A phenylalanine on a surface loop is the most distinctive residue at this site on a barstar (barnase inhibitor) domain-containing protein from Mesorhizobium. Beside it lie an arginine and a helix carrying aspartates. Facing them is a 68-residue helical minibinder. Every structure and outcome here is computed, and none has been measured.

The target sequence: MQHRLVRVDCSQINDTADLHDRFAQTFGFPAFYGRNWDAWIDCMSHLDEPGAGLSAIHVEEGGIVVIHLSEAEALKRRRPDLLAALCESAAFVNWRRIEAGAAAILSLSFAA

The starting binder: NNEEKDKEEIREMLEPEEIEKMKKYPSKKQLEGTLKEVQEMLENLEDEEVKEMAQELIKILEEIIKEK

At the outset, the binder's Met13, Lys21, Met22, Pro26 and Thr34 surround that phenylalanine, the target's Phe32. The binder's Ser27 and Gln30 hydrogen-bond to the target's Asp42, and its Glu37 forms a salt bridge with the target's Arg35. Each design alters the template, meaning the best binder so far, and is compared with it. Substitutions are always in the binder.

## Design 1: position 12

What does isoleucine in place of Glu12, in the first helix, do?

Result: It ranks far lower, and the template stays. Glu12 rests against the target's Ala31, whereas the variant cannot be placed on the target with confidence. Isoleucine might seem a natural partner for alanine, and there are no reliable new contacts to explain the loss.

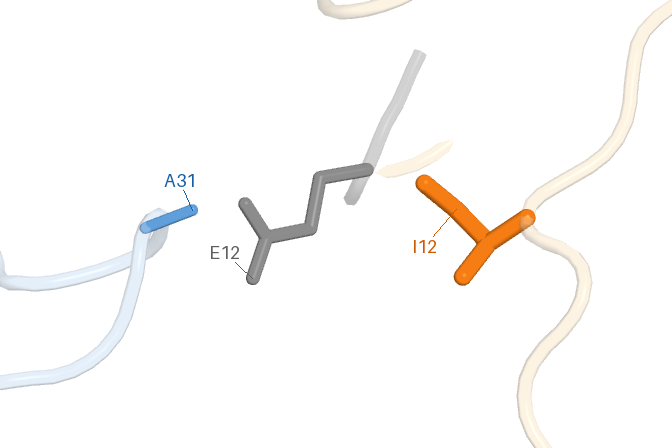
Isoleucine in place of Glu12 near the target's Ala31, overlaid on the template's pose, with the old side chain gray, the new one orange and target residues blue. Dashes in these pictures mark polar contacts in a single prediction; the text follows the consensus of the predictions, so the two can differ.

## Design 2: positions 30 and 33

How does the third helix take serine in place of Gln30 and alanine in place of Gly33?

Result: The pair is predicted to weaken binding and is dropped. Gln30 hydrogen-bonds to the target's Asp42 and Gly34 backbone, while serine merely lies against Asp38 and Ala39. Ala33 makes firmer contact with Gly34, but the binder's Glu37 loses its packing against Arg35. Serine's short reach is a plausible cause, though neither substitution is isolated.

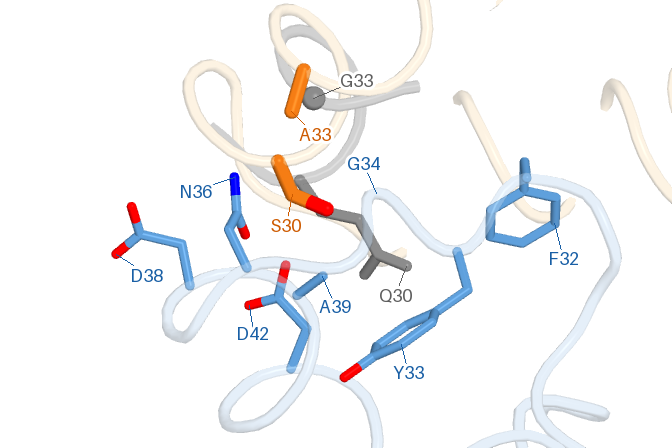
Serine in place of Gln30 and alanine in place of Gly33, with the target's Gly34, Asp38, Ala39 and Asp42.

## Design 3: positions 27 and 34

What about arginine in place of Ser27, in the loop before the third helix, with isoleucine in place of Thr34?

Result: This design comes out behind in the prediction. Arg27 trades serine's hydrogen bonds for a salt bridge with the target's Asp42, but brings its positive charge near the target's Arg96. Ile34 still touches Phe32, yet lacks the hydroxyl to bond to its backbone. The binder also shifts, taking Pro26 off Phe32. Either substitution could be responsible, and neither is kept.

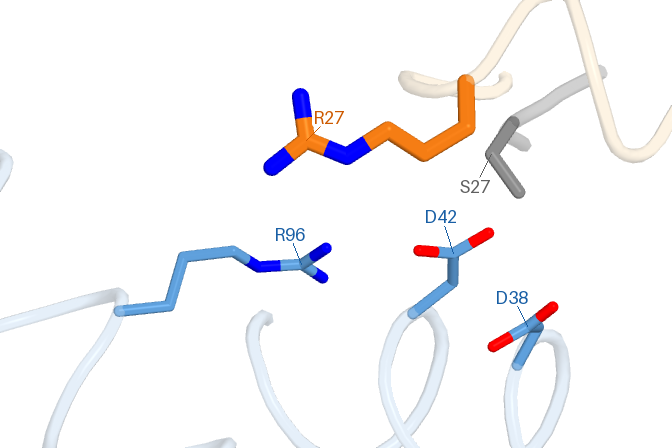
Arginine in place of Ser27, with the target's Asp38, Asp42 and Arg96.

## Design 4: position 30

How does threonine in place of Gln30 fare?

Result: It is a large predicted loss, with no dependable pose. Threonine is short and branched close to the backbone, so it probably cannot span the target's Gly34 and Asp42 as glutamine does. Gln30 stays.

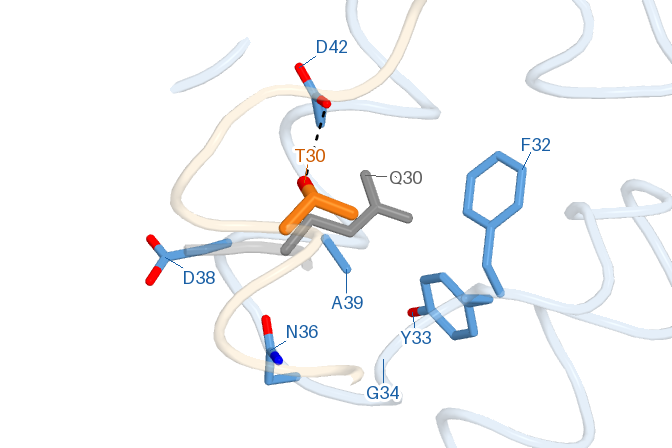
Threonine in place of Gln30, with target residues including Gly34, Ala39 and Asp42.

## Design 5: positions 25 and 27

What happens to the loop with alanine in place of Tyr25 and tyrosine in place of Ser27?

Result: The design is far inferior by the score, and its placement is uncertain. The substitutions remove a ring that lies on the target's Gly51 and Ala52 and put a bulky one where serine bonds to Asp42. Lost packing, crowding or both may be at work, and the template is unchanged.

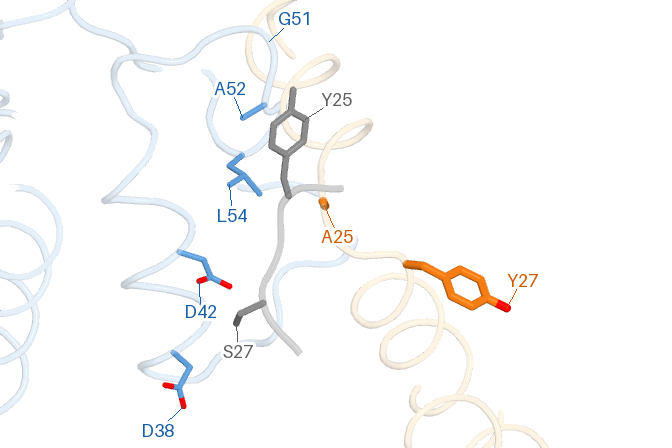
Alanine in place of Tyr25 and tyrosine in place of Ser27, overlaid on the template's pose near the target's Asp42, Gly51 and Ala52.

## Design 6: position 26

What follows from leucine in place of Pro26, in the same loop?

Result: Binding is predicted to weaken sharply, so proline stays. Pro26 sits against the target's Phe32, and the variant finds no convincing pose. Leucine is also nonpolar, which suggests that proline's shape or its restraint on the backbone matters here.

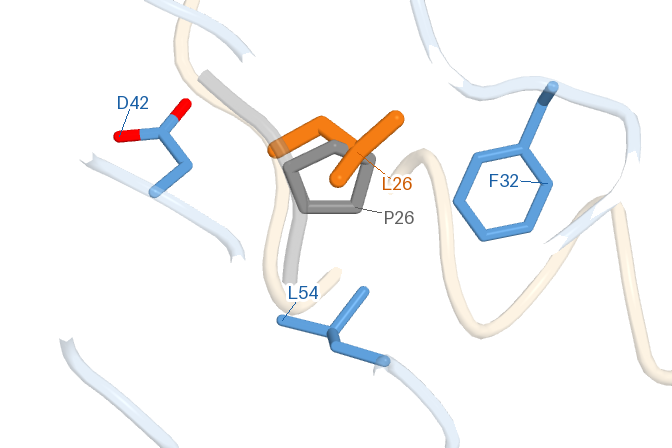
Leucine in place of Pro26, with the target's Phe32, Asp42 and Leu54.

## Design 7: position 29

What is the effect of glutamate in place of Lys29, early in the third helix?

Result: It ranks higher and becomes the template. Like lysine, glutamate lies against the target's Asp38 and keeps a backbone hydrogen bond to Asn36. These contacts do not explain the gain, and charge alone would argue against putting an acid beside Asp38.

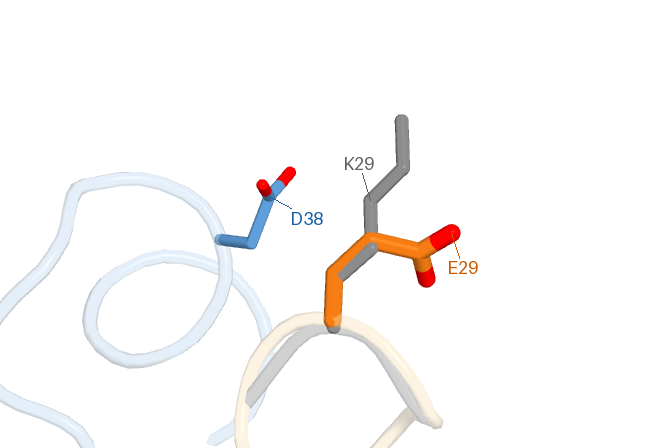
Glutamate in place of Lys29, beside the target's Asp38.

## Design 8: position 13

How does the first helix respond to isoleucine in place of Met13?

Result: The design falls far behind in the prediction and is set aside. Met13 covers the target's Ala31 and Phe32. The variant has no trustworthy pose, so it is unclear why another nonpolar side chain fares so poorly in this template.

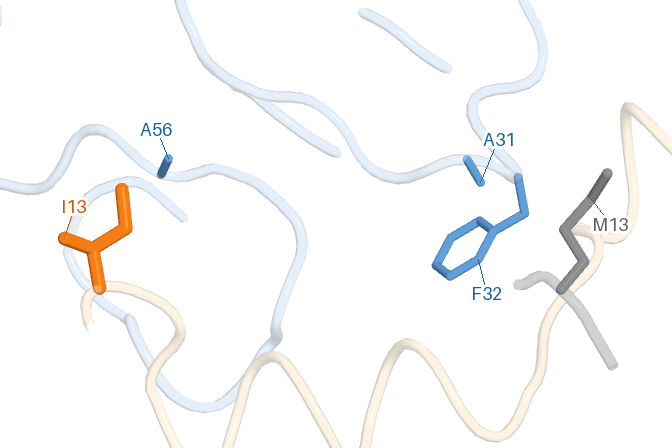
Isoleucine in place of Met13, overlaid on the template's pose near the target's Ala31, Phe32 and Ala56.

## Design 9: position 18

What does lysine in place of Glu18 do in the second helix?

Result: It is inferior by the score and is not kept. Glutamate grazes the target's Pro30 and Phe32, and lysine only brushes Phe32. Meanwhile the binder's Lys21 leaves Phe32 and Gly53 to bond with the Gly51 backbone, which may be a poor exchange.

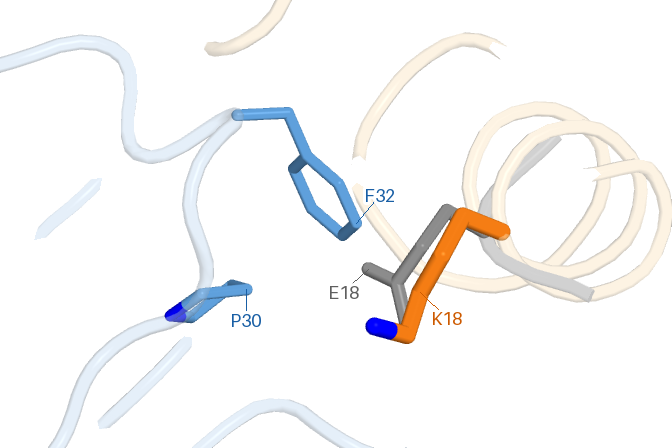
Lysine in place of Glu18, with the target's Pro30 and Phe32.

## Design 10: position 22

Further along that helix, what about isoleucine in place of Met22?

Result: This is a predicted loss, and methionine remains. Both side chains touch the target's Phe32. However, although the binder's Tyr25 gains contact with Gly51, Lys21 loses Phe32 and Gly53, and Glu29 loses its bond to Asn36. Flexible methionine may let its neighbors settle more easily.

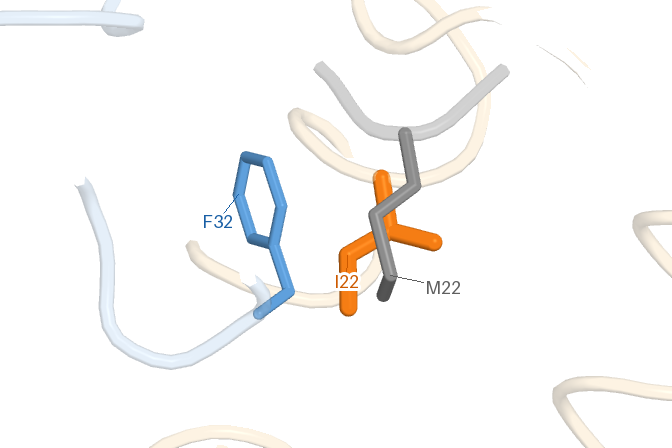
Isoleucine in place of Met22, against the target's Phe32.

## Design 11: positions 29 and 30

How do tyrosine in place of Glu29 and asparagine in place of Gln30 fare together?

Result: They rank far lower, and the complex is no longer modelled with confidence. Asparagine keeps glutamine's amide on a shorter arm, which may fall short of bridging the target's Gly34 and Asp42. Tyrosine's bulk near Asp38 could also be to blame. Both are discarded.

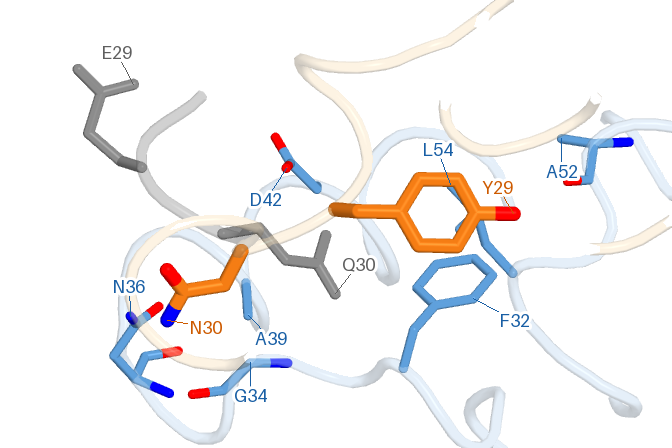
Tyrosine in place of Glu29 and asparagine in place of Gln30, overlaid on the template's pose near the target's Gly34, Asn36 and Asp42.

## Design 12: position 12

What comes of arginine in place of Glu12?

Result: It is predicted to weaken binding, so glutamate stays. Arginine preserves the contact with the target's Ala31, but the binder's distant Glu29 loses its bond to Asn36. The local contacts leave the preference for glutamate unexplained.

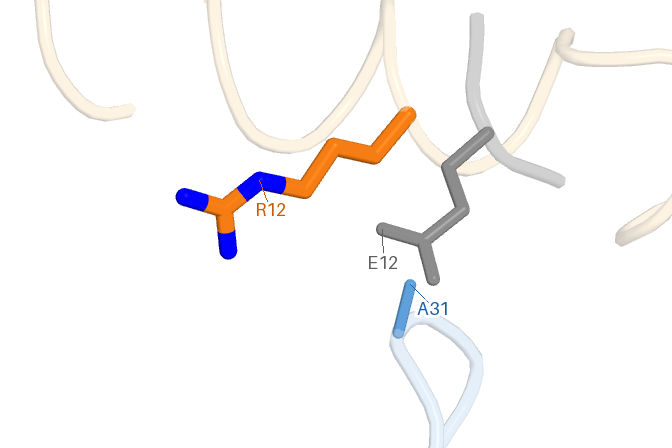
Arginine in place of Glu12, next to the target's Ala31.

## Design 13: positions 18 and 30

What happens with phenylalanine in place of Glu18 and histidine in place of Gln30?

Result: The pair comes out ahead in the prediction and forms the new template. Phe18 sets an aromatic ring against the target's Phe32, which glutamate only skimmed. His30 retains glutamine's bonds to Gly34 and Asp42, adds packing on Phe32 and Tyr33, and bonds to the Phe32 backbone. The binder's Glu12 slips off Ala31, and Lys21 off Gly53. Both new rings plausibly help, but their shares cannot be separated.

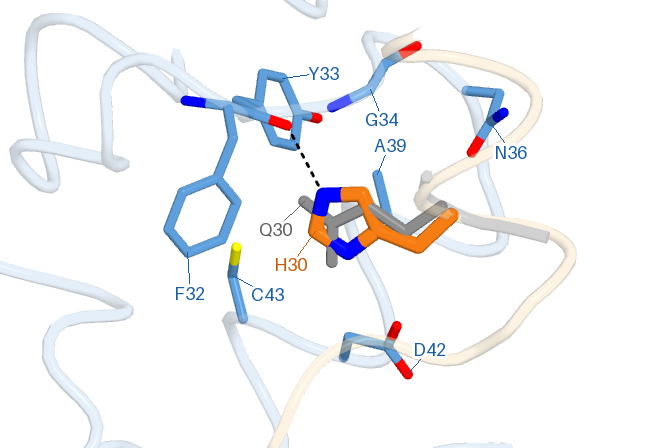
Histidine in place of Gln30, with target residues including Phe32, Tyr33, Gly34 and Asp42.

## Design 14: positions 13 and 25

How does this template take isoleucine in place of Met13 with leucine in place of Tyr25?

Result: The design is superior by the score, and both substitutions carry forward. Ile13 touches the target's Ala31 and Phe32, as methionine does. Leu25 keeps tyrosine's contact with Leu54 but exchanges Ala52 for His46. The binder's Lys21 regains Gly53, while His30 loses its bond to the Phe32 backbone. Since Ile13 alone ranks far lower in design 8, its effect appears to depend on context, perhaps Leu25 or the newer rings.

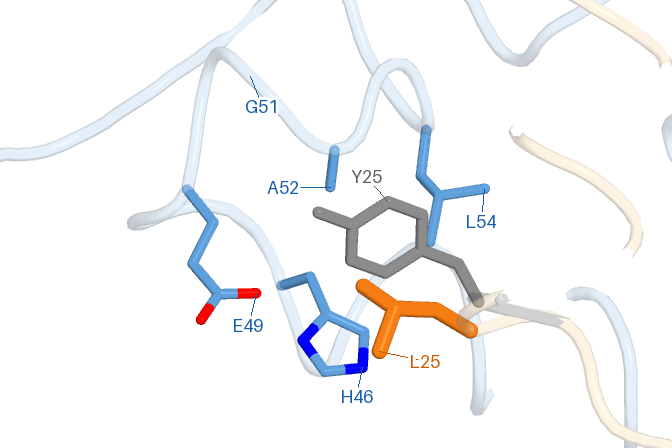
Leucine in place of Tyr25, with target residues including His46, Ala52 and Leu54.

## Design 15: position 37

What does aspartate in place of Glu37 do in the third helix?

Result: It ranks about level, and the template keeps glutamate. The shorter acid holds the salt bridge to the target's Arg35 but no longer packs against it, while the binder's Leu25 picks up Ala52. Charge seems to matter more than length here.

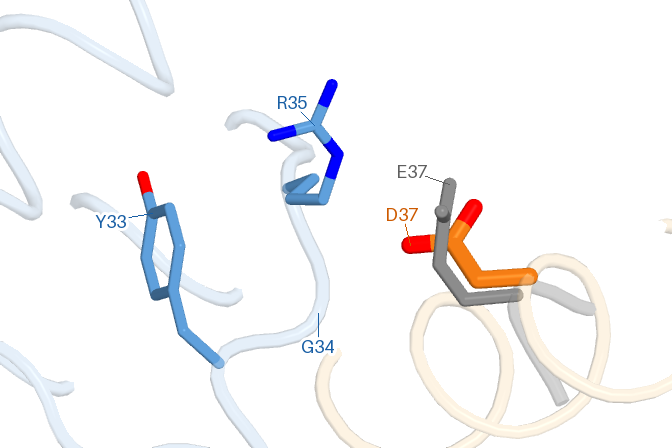
Aspartate in place of Glu37, with the target's Tyr33, Gly34 and Arg35.

## Design 16: position 9

What about lysine in place of Glu9, in the first helix?

Result: It is predicted to strengthen binding and joins the template. Glutamate scarcely reaches the target's Ala31, whereas lysine rests against it. Lysine's longer hydrocarbon stretch probably suits that small nonpolar surface.

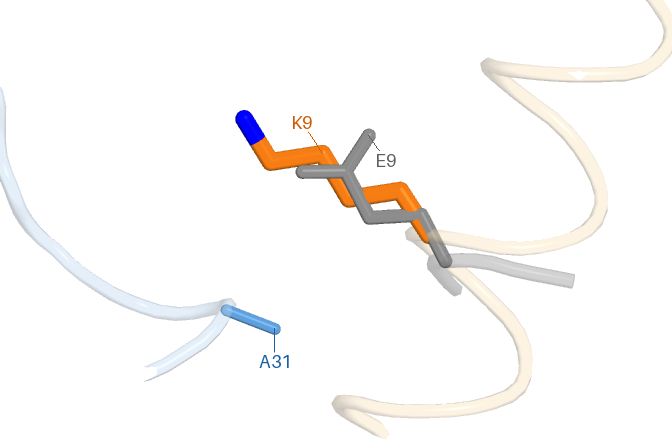
Lysine in place of Glu9, by the target's Ala31.

## Design 17: positions 18 and 29

How do isoleucine in place of Phe18 and histidine in place of Glu29 fare?

Result: Together they are a large predicted loss, and the template stands. Ile18 still meets the target's Phe32, and His29 keeps the contacts with Asn36 and Asp38. Yet the binder's Lys21 and Pro26 come off Phe32, as Leu25 moves onto it from His46. That rearrangement may be the cost, though it cannot be assigned to either substitution.

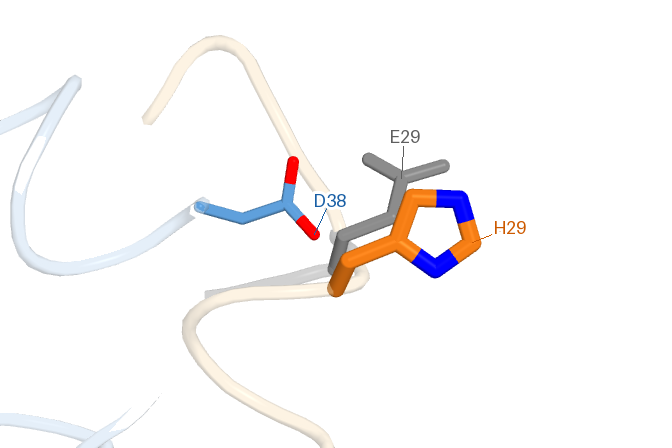
Histidine in place of Glu29, beside the target's Asp38.

## What the target wants

Design 16 is the best overall, ranking far higher than the start with a confidently predicted interface. It carries Lys9, Ile13, Phe18, Leu25, Glu29 and His30.

Its sequence: NNEEKDKEKIREILEPEFIEKMKKLPSKEHLEGTLKEVQEMLENLEDEEVKEMAQELIKILEEIIKEK

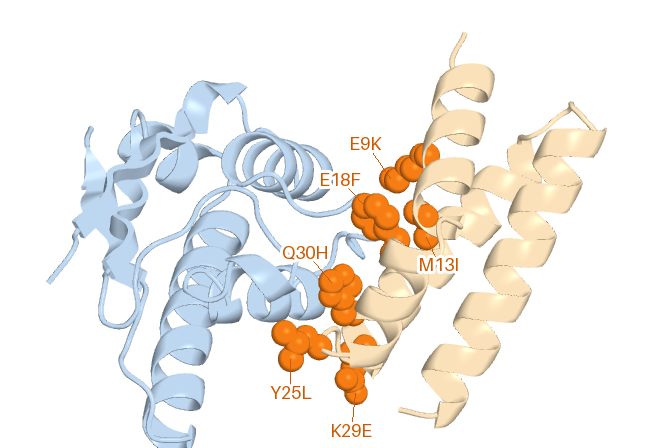
The final complex, with the target pale blue, the binder pale orange and side chains that differ from the start as orange spheres.

The predictions favor close packing around the target's Phe32, supplied by the binder's Phe18, Lys21, Met22, Pro26, Thr34 and, in this context, Ile13. At the edges, they favor Lys9 and Glu12 against the target's Ala31, and a nonpolar residue at 25 against His46 and Leu54.

On the polar side, they favor a small hydrogen-bonding serine at binder position 27 and a side chain at 30 long enough to join the target's Gly34 and Asp42, such as histidine or glutamine. Glutamate is preferred at 29, and either acid serves at 37 opposite Arg35.

They disfavor isoleucine or arginine at 12, lysine at 18, isoleucine at 22, leucine at 26 and threonine at 30. Other short residues at 30, bulky ones at 27, rings at 29 and isoleucine at 18 or 34 also appear in lower-ranking designs, but only in pairs, so the case against each is less certain.